# Design review: a minibinder for a bacterial Uma2 family endonuclease

The starting design was a 68-residue minibinder with three helices, modelled against a bacterial Uma2 family endonuclease. Nothing was measured: all structures and outcomes here came from computation.

Target: MEDALPAYESTGPVTGAQLLRMPWLSPCELVGGRIVRMTPTNPTHGRIEVNVAAALRAFVRTQNLGVVMAGEVGVFTTRDPDTVRAPDVLFLSHERDALRTRRDGFLEVASDLVVEILSPTDRPDAVRRKLDEYFAAGVRLAWVIDPATRTVRVHRPNGGVRSVGAGEIIAGDDVLPGFVLPVDEVFE

Starting design: GITEEELEMHLKVLKQMRAMEKKRAEAAARGESVSAEDAEIDKLYDVLTVEELEAIIKAAEEELKRMQ

Modelled complex:
């Protein structure tokens, strides 16, 4: 794994370790060793992110299940060449958190849950590729939140997808047993 | 904040990025195939362009000059 400060005169793909040393390039992701720009988020995206992160944190803390992170935390999905994604919110169980080899770099261990809040410029195929990467890396559950339609799509590793909207709930399923979040609260 | 040594290190990585993107752009201009993976990335995402990298590198070189 590339946790060390790398030699920098390589002509090869950019590594996550190299990107980590240049925080001023944010917001961006690394895809197959290439820097991909991300646009700054809008206020609606920010409000949804807080609503989801706060609900998750309250439950996870009360049940002592692990940690919740937000703020587009860098997460490795593939290596050699490196891909580093920046999910909006994630939940990492204590079991998986214990597998980390570093505390100060991008997350090397797949979280149990990732949450992606769509922006108007997101391409459906690009979102699909990102989800495939998360599941191949070992993510157990993914929520894709669509502000334009006020719906949440719940994605699973085996291709199962369920859409929930107004008046319905997001359940934590086997990843967060007993967790419930009304969809209307996501969008408040 | 940033030291001369840190800025020099960042410049080396930025120049590496530029070299890789230039190589891809030149291959495409000659009609040569890029990898299927790189072609998909170009289709799906807003990869930092050679022009953007050149602007970033130029700004960093000017800042380094001011520090000296």
């Amino acid at each position: 794994m590339e946790d060390a400060l790398p030699a920098y005169e390589s002509t090869g793909p950019v590594t996550g370790a190299q990107l980590l040393r240049m925080p001023w390039l944010s917001p961006c992701e690394l895809v197959g060793g290439r820097i991909v720009r991300m646009t700054p988020t809008n206020p609606t995206h920010g409000r949804i992110e807080v609503n989801v992160a706060a609900a998750l944190r309250a439950f996870v803390r009360t049940q002592n299940l692990g940690v919740v992170m937000a703020g587009e935390v860098g997460v490795f999905t593939t290596r050699d060449p490196d891909t580093v994604r920046a999910p909006d919110v994630l939940f990492l169980s204590h079991e998986r958190d214990a597998l980390r080899t570093r505390r100060d770099g991008f997350l090397e261990v797949a979280s149990d849950l990732v949450v992606e809040i769509l922006s108007p410029t997101d391409r459906p195929d690009a979102v699909r590729r990102k989800l495939d990467e998360y599941f191949a890396a070992g993510v157990r559950l993914a929520w894709v939140i669509d502000p334009a339609t006020r719906t949440v799509r719940v994605h699973r590793p085996n291709g199962g997808v369920r859409s929930v909207g107004a008046g319905e709930i997001i359940a934590g399923d086997d990843v967060l047993p007993g967790f419930v979040l009304p969809v209307d609260e996501v969008f408040e | 904040g940033i030291t001369e040594e840190e800025l020099e290190m960042h410049l080396k990585v930025l120049k590496q990025m530029r070299a890789m993107e230039k190589k891809r752009a030149e291959a495409a201009a000659r009609g040569e195939s890029v990898s299927a993976e790189d072609a998909e990335i170009d289709k799906l995402y807003d990869v930092l362009t050679v022009e953007e990298l050149e602007a970033i590198i130029k700004a960093a070189e000017e800042e380094l000059k001011r520090m000296q």

Helix 1 lay along the target's N-terminal region, and helix 2 met the target's R34 and R129. The following loop paired with the target's strand from I35 to R37, and helix 3 reached the target's W24. Each round was compared with the baseline, the best design up to then.

## Round 1

Mutating M to K at position 17 and L to F at position 44 made predicted binding much weaker, leaving no reliable pose. M17, in helix 1, had touched the target's V14 and I35, while L44, in helix 2, had rested against its D125, A126 and R129. Either the new charge or the larger ring could have been responsible.

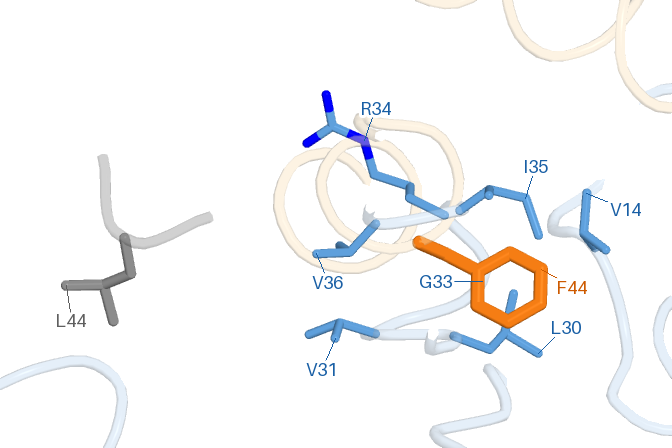
L to F at position 44, overlaid on the earlier pose near the target's V31, R34 and I35, with the old side chain gray, the new one orange and target residues blue. Here and below, any dashes link polar atoms that lie close in one sampled model; some don't hold up in repeat predictions, and the text doesn't count them.

## Round 2

With E to K at position 21 and I to F at position 56, predicted binding fell sharply. No convincing pose remained. E21, in helix 1, had formed a salt bridge with the target's R34, and I56, in helix 3, had leaned on its W24. Lysine plausibly repelled the arginine, though the ring may also have fitted poorly.

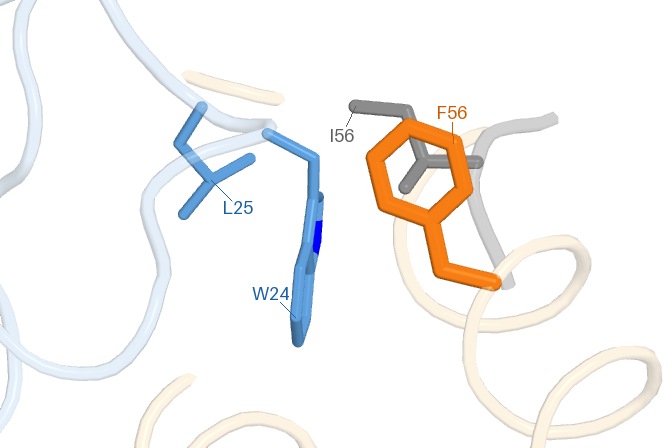
I to F at position 56, beside the target's W24 and L25.

## Round 3

L to E at position 44 weakened predicted binding. Glutamate still touched the target's D125 and A126, but brought a negative charge close to D125 and lost leucine's contact with R129 and backbone hydrogen bond to R123. The binder's neighbouring Y45 also lost its hydrogen bond to the target's A126. Charge repulsion and looser packing probably both contributed.

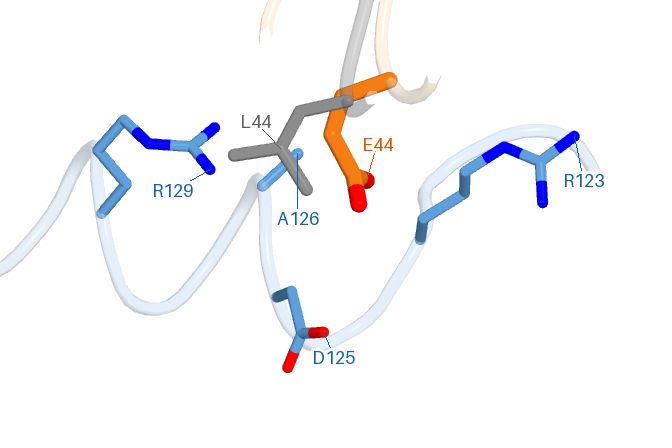
L to E at position 44, among the target's R123, D125, A126 and R129.

## Round 4

After M to L at position 20, predicted binding was far weaker and the pose uncertain. This helix 1 methionine had lain against the target's G12. Branched leucine may have sat less easily against the backbone there, but the contacts did not explain so large an effect.

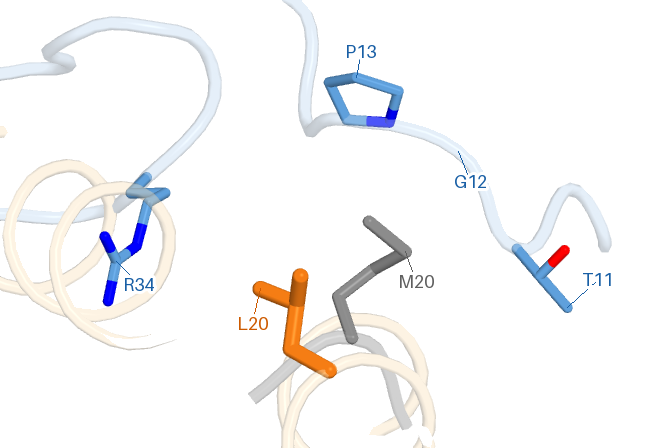
M to L at position 20, overlaid on the earlier pose by the target's T11, G12 and P13.

## Round 5

D to G at position 46 gave weaker predicted binding. This loop residue kept its backbone hydrogen bond with the target's R37 but lost its salt bridge to R123. A new backbone hydrogen bond from the binder's V47 to the target's R37 apparently could not make up for the missing charge.

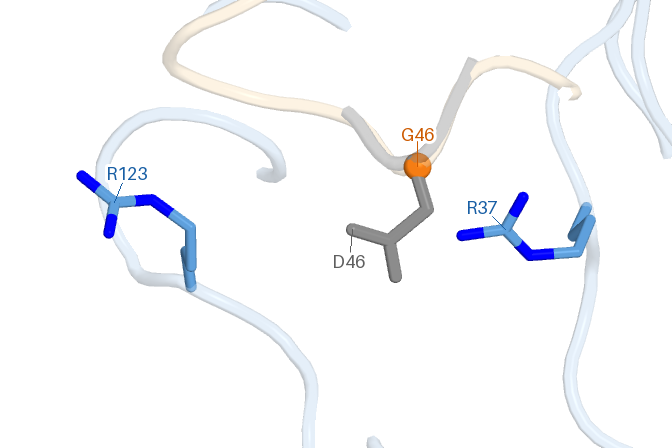
D to G at position 46, with the target's R37 and R123.

## Round 6

K to E at position 12 left predicted binding essentially unchanged. The helix 1 lysine had formed a salt bridge with the target's E9, whereas glutamate made no lasting contact. That bridge therefore seemed dispensable. The baseline kept its lysine.

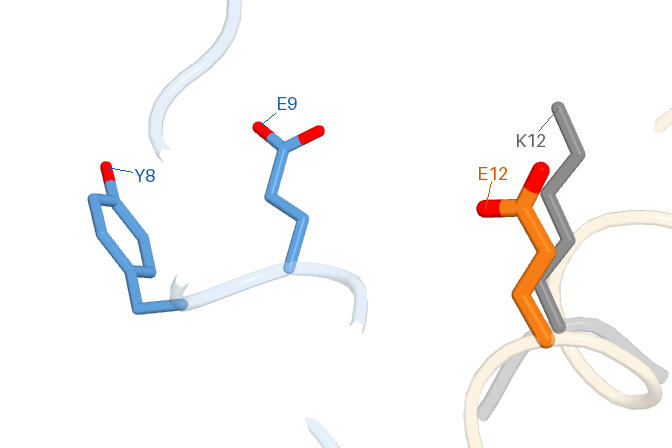
K to E at position 12, near the target's Y8 and E9.

## Round 7

For K to M at position 12, the model predicted much weaker binding and found no dependable pose. Losing the bridge to the target's E9 could hardly be the reason, since glutamate had lost it harmlessly. The position may prefer a polar side chain, but the contacts offered no explanation.

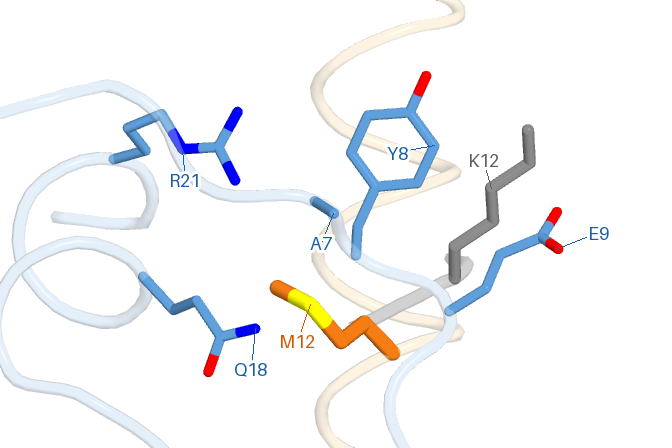
K to M at position 12, overlaid on the earlier pose near the target's A7, Y8 and E9.

## Round 8

Y to R at position 45 greatly weakened predicted binding, and the pose became unreliable. The loop tyrosine had nestled among the target's V31, V36, R85, A126 and R129, hydrogen bonding to R85 and the A126 backbone. Arginine probably failed to replace the ring's packing while adding positive charge to an arginine-lined site.

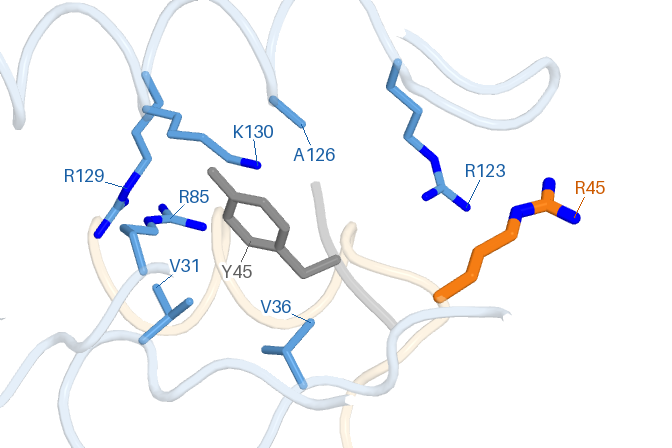
Y to R at position 45, overlaid on the earlier pose among the target's V31, V36, R85, A126 and R129.

## Round 9

Together, E to F at position 40 and L to N at position 48 produced far weaker predicted binding, with no settled pose. E40, in helix 2, had paired with the target's R129. The loop's L48 had packed against the target's I35 and R37 and shared a backbone hydrogen bond with I35. The costs of removing a charge and a hydrophobic side chain could not be separated.

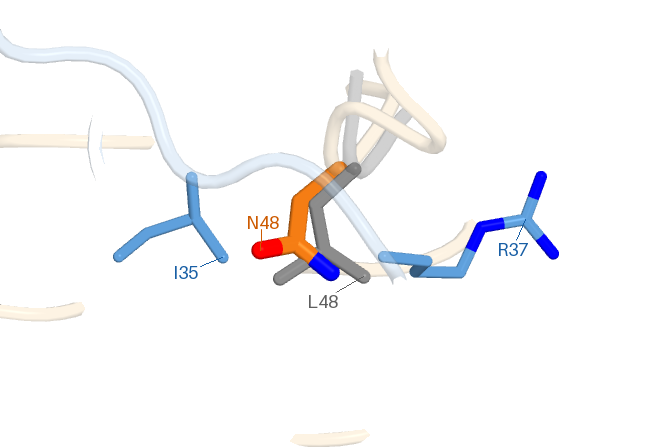
L to N at position 48, overlaid on the earlier pose beside the target's I35 and R37.

## Round 10

E to R at position 21 was predicted to bind much more weakly. No trustworthy pose emerged. Replacing the acidic partner of the target's R34 with another arginine likely turned attraction into repulsion. This suggested that charge reversal alone could have accounted for round 2.

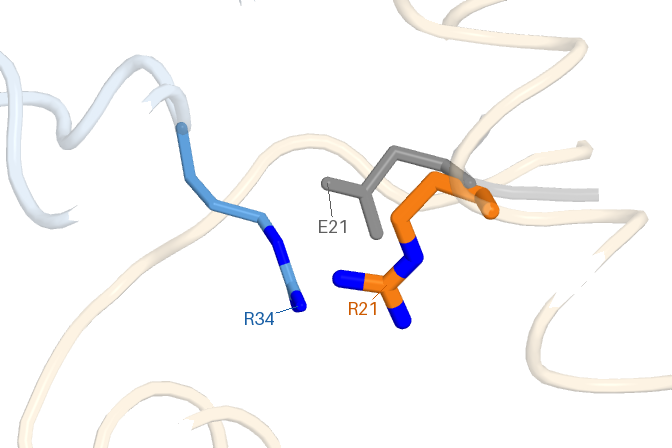
E to R at position 21, with the target's R34.

## Round 11

The mutations D to E at position 38 and E to A at position 52 brought a steep drop in predicted binding and left the pose unresolved. D38, in helix 2, had held the target's R34 through a salt bridge and a backbone hydrogen bond. E52, in helix 3, had paired with the target's R37. The longer acid may have been misplaced, or the deleted charge missed.

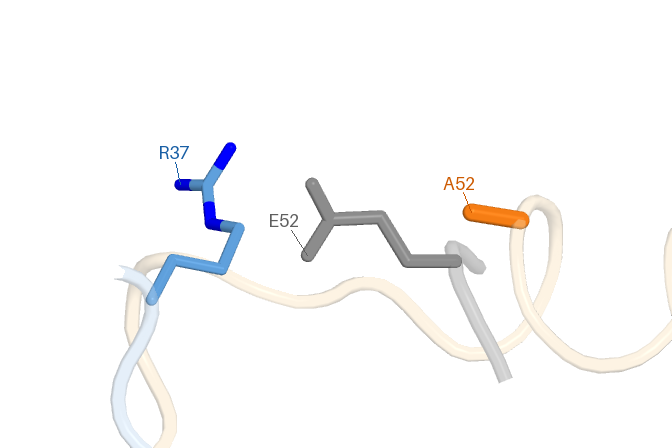
E to A at position 52, overlaid on the earlier pose by the target's R37.

## Round 12

Combining E to L at position 21 with D to N at position 46 made predicted binding far weaker. Leucine only grazed the target's R34, which also lost its hydrogen bond with the binder's D38 and its packing with I41. Asparagine kept the backbone bond to the target's R37 but not the bridge to R123. Both lost charges plausibly mattered, consistent with rounds 5 and 10.

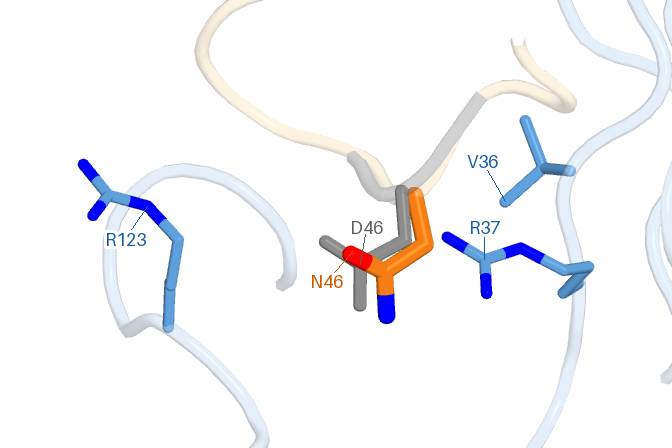
D to N at position 46, with the target's V36, R37 and R123.

## Round 13

K to Q at position 12 made no appreciable difference to predicted binding. Glutamine gave up the bridge to the target's E9 and merely brushed its A7. As in round 6, a polar replacement was tolerated but not carried forward.

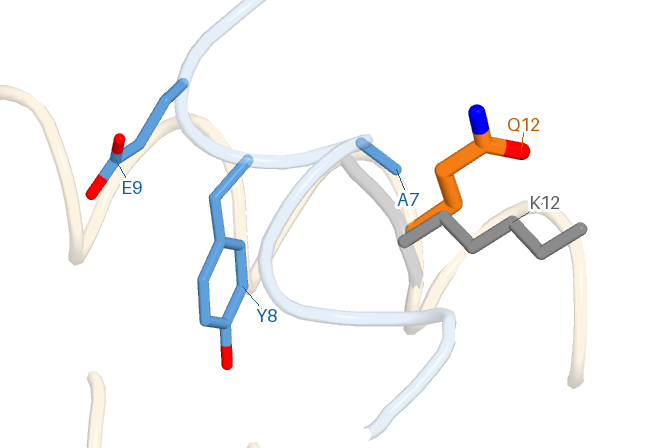
K to Q at position 12, near the target's A7, Y8 and E9.

## Round 14

With H to P at position 10, predicted binding was stronger, and this became the baseline. Proline kept histidine's packing against the target's M22 and W24 but lost the hydrogen bonds to W24 and the R21 backbone. The binder's M9 gained contact with the target's Q18 and M22, while the binder's L14 and M17 lost packing. Proline usually disrupts helices, so the gain was surprising; it may have reshaped this part of helix 1 into a better fit.

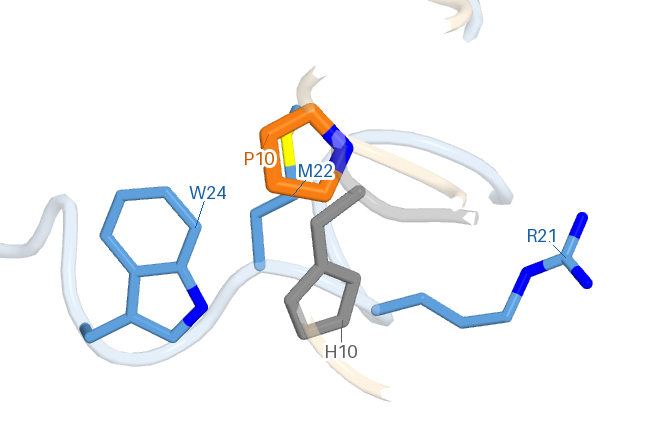
H to P at position 10, against the target's R21, M22 and W24.

## Round 15

M to Q at position 17 and A to L at position 60 strengthened predicted binding, and both joined P10 in the baseline. Glutamine packed against the target's V14, which methionine by then scarcely reached. In helix 3, leucine reached the target's W24, where alanine had made no lasting contact. The binder's L14 also settled against the target's M22 and W24. Fuller hydrophobic cover of the tryptophan was a plausible cause, but neither mutation was tested alone.

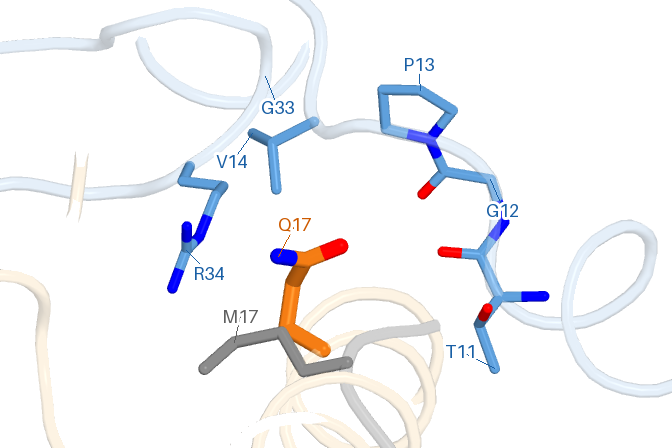
M to Q at position 17, near the target's G12, P13 and V14.

## Round 16

D to N at position 38 with D to G at position 46 led to weaker predicted binding, so neither was kept. Asparagine still hydrogen bonded to the target's R34, but without a salt bridge. Glycine again lost the bridge to the target's R123, which now lay near the binder's positively charged K43. Since glycine alone had hurt in round 5, asparagine's share remained unclear.

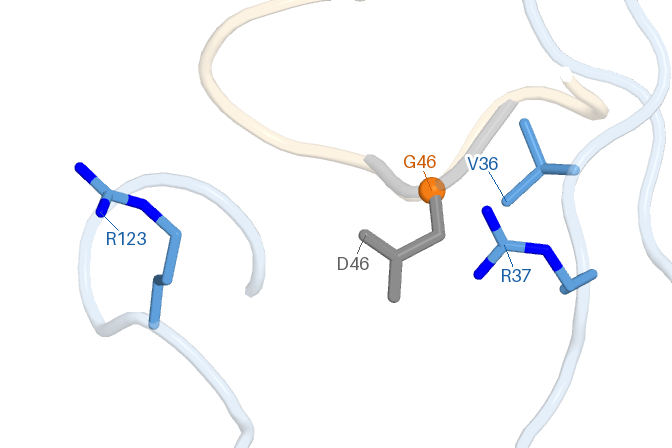
D to G at position 46, beside the target's V36, R37 and R123.

## The final design and what the target wants

The best design came from round 15 and carried P10, Q17 and L60. Its modelled interface was confident, and its predicted binding was much stronger than at the start.

Final design: GITEEELEMPLKVLKQQRAMEKKRAEAAARGESVSAEDAEIDKLYDVLTVEELEAIIKALEEELKRMQ

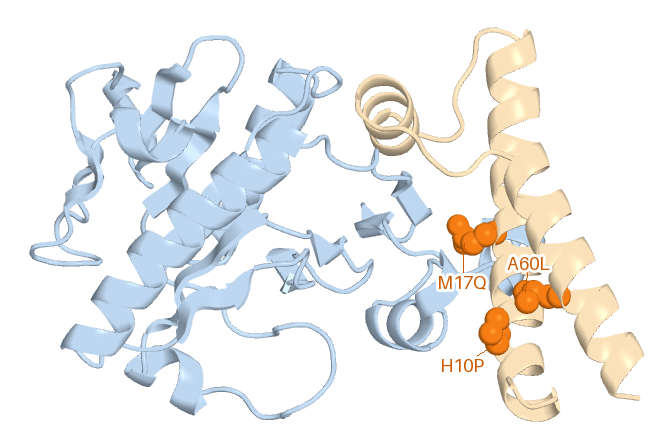
The final complex, with the target pale blue, the binder pale orange and side chains that differ from the start as orange spheres.

The predictions favored acidic side chains facing the target's arginines, most clearly the binder's E21 at R34 and D46 at R123. The binder's D38, E40 and E52 made similar pairs but were mutated only in combinations. Tyrosine was favored at binder position 45, flanked by leucines at 44 and 48, with the loop backbone paired to the target's strand. Around the target's M22 and W24, the preferred surface was nonpolar, formed by the binder's P10, L14, I56 and L60. Binder position 12 accepted each polar residue tried, and Q17 was favored in company with L60.

On these predictions, the changes to avoid were positive charge at binder positions 21 and 45, an acid at 44, loss of the acid at 46, methionine at 12 and leucine at 20.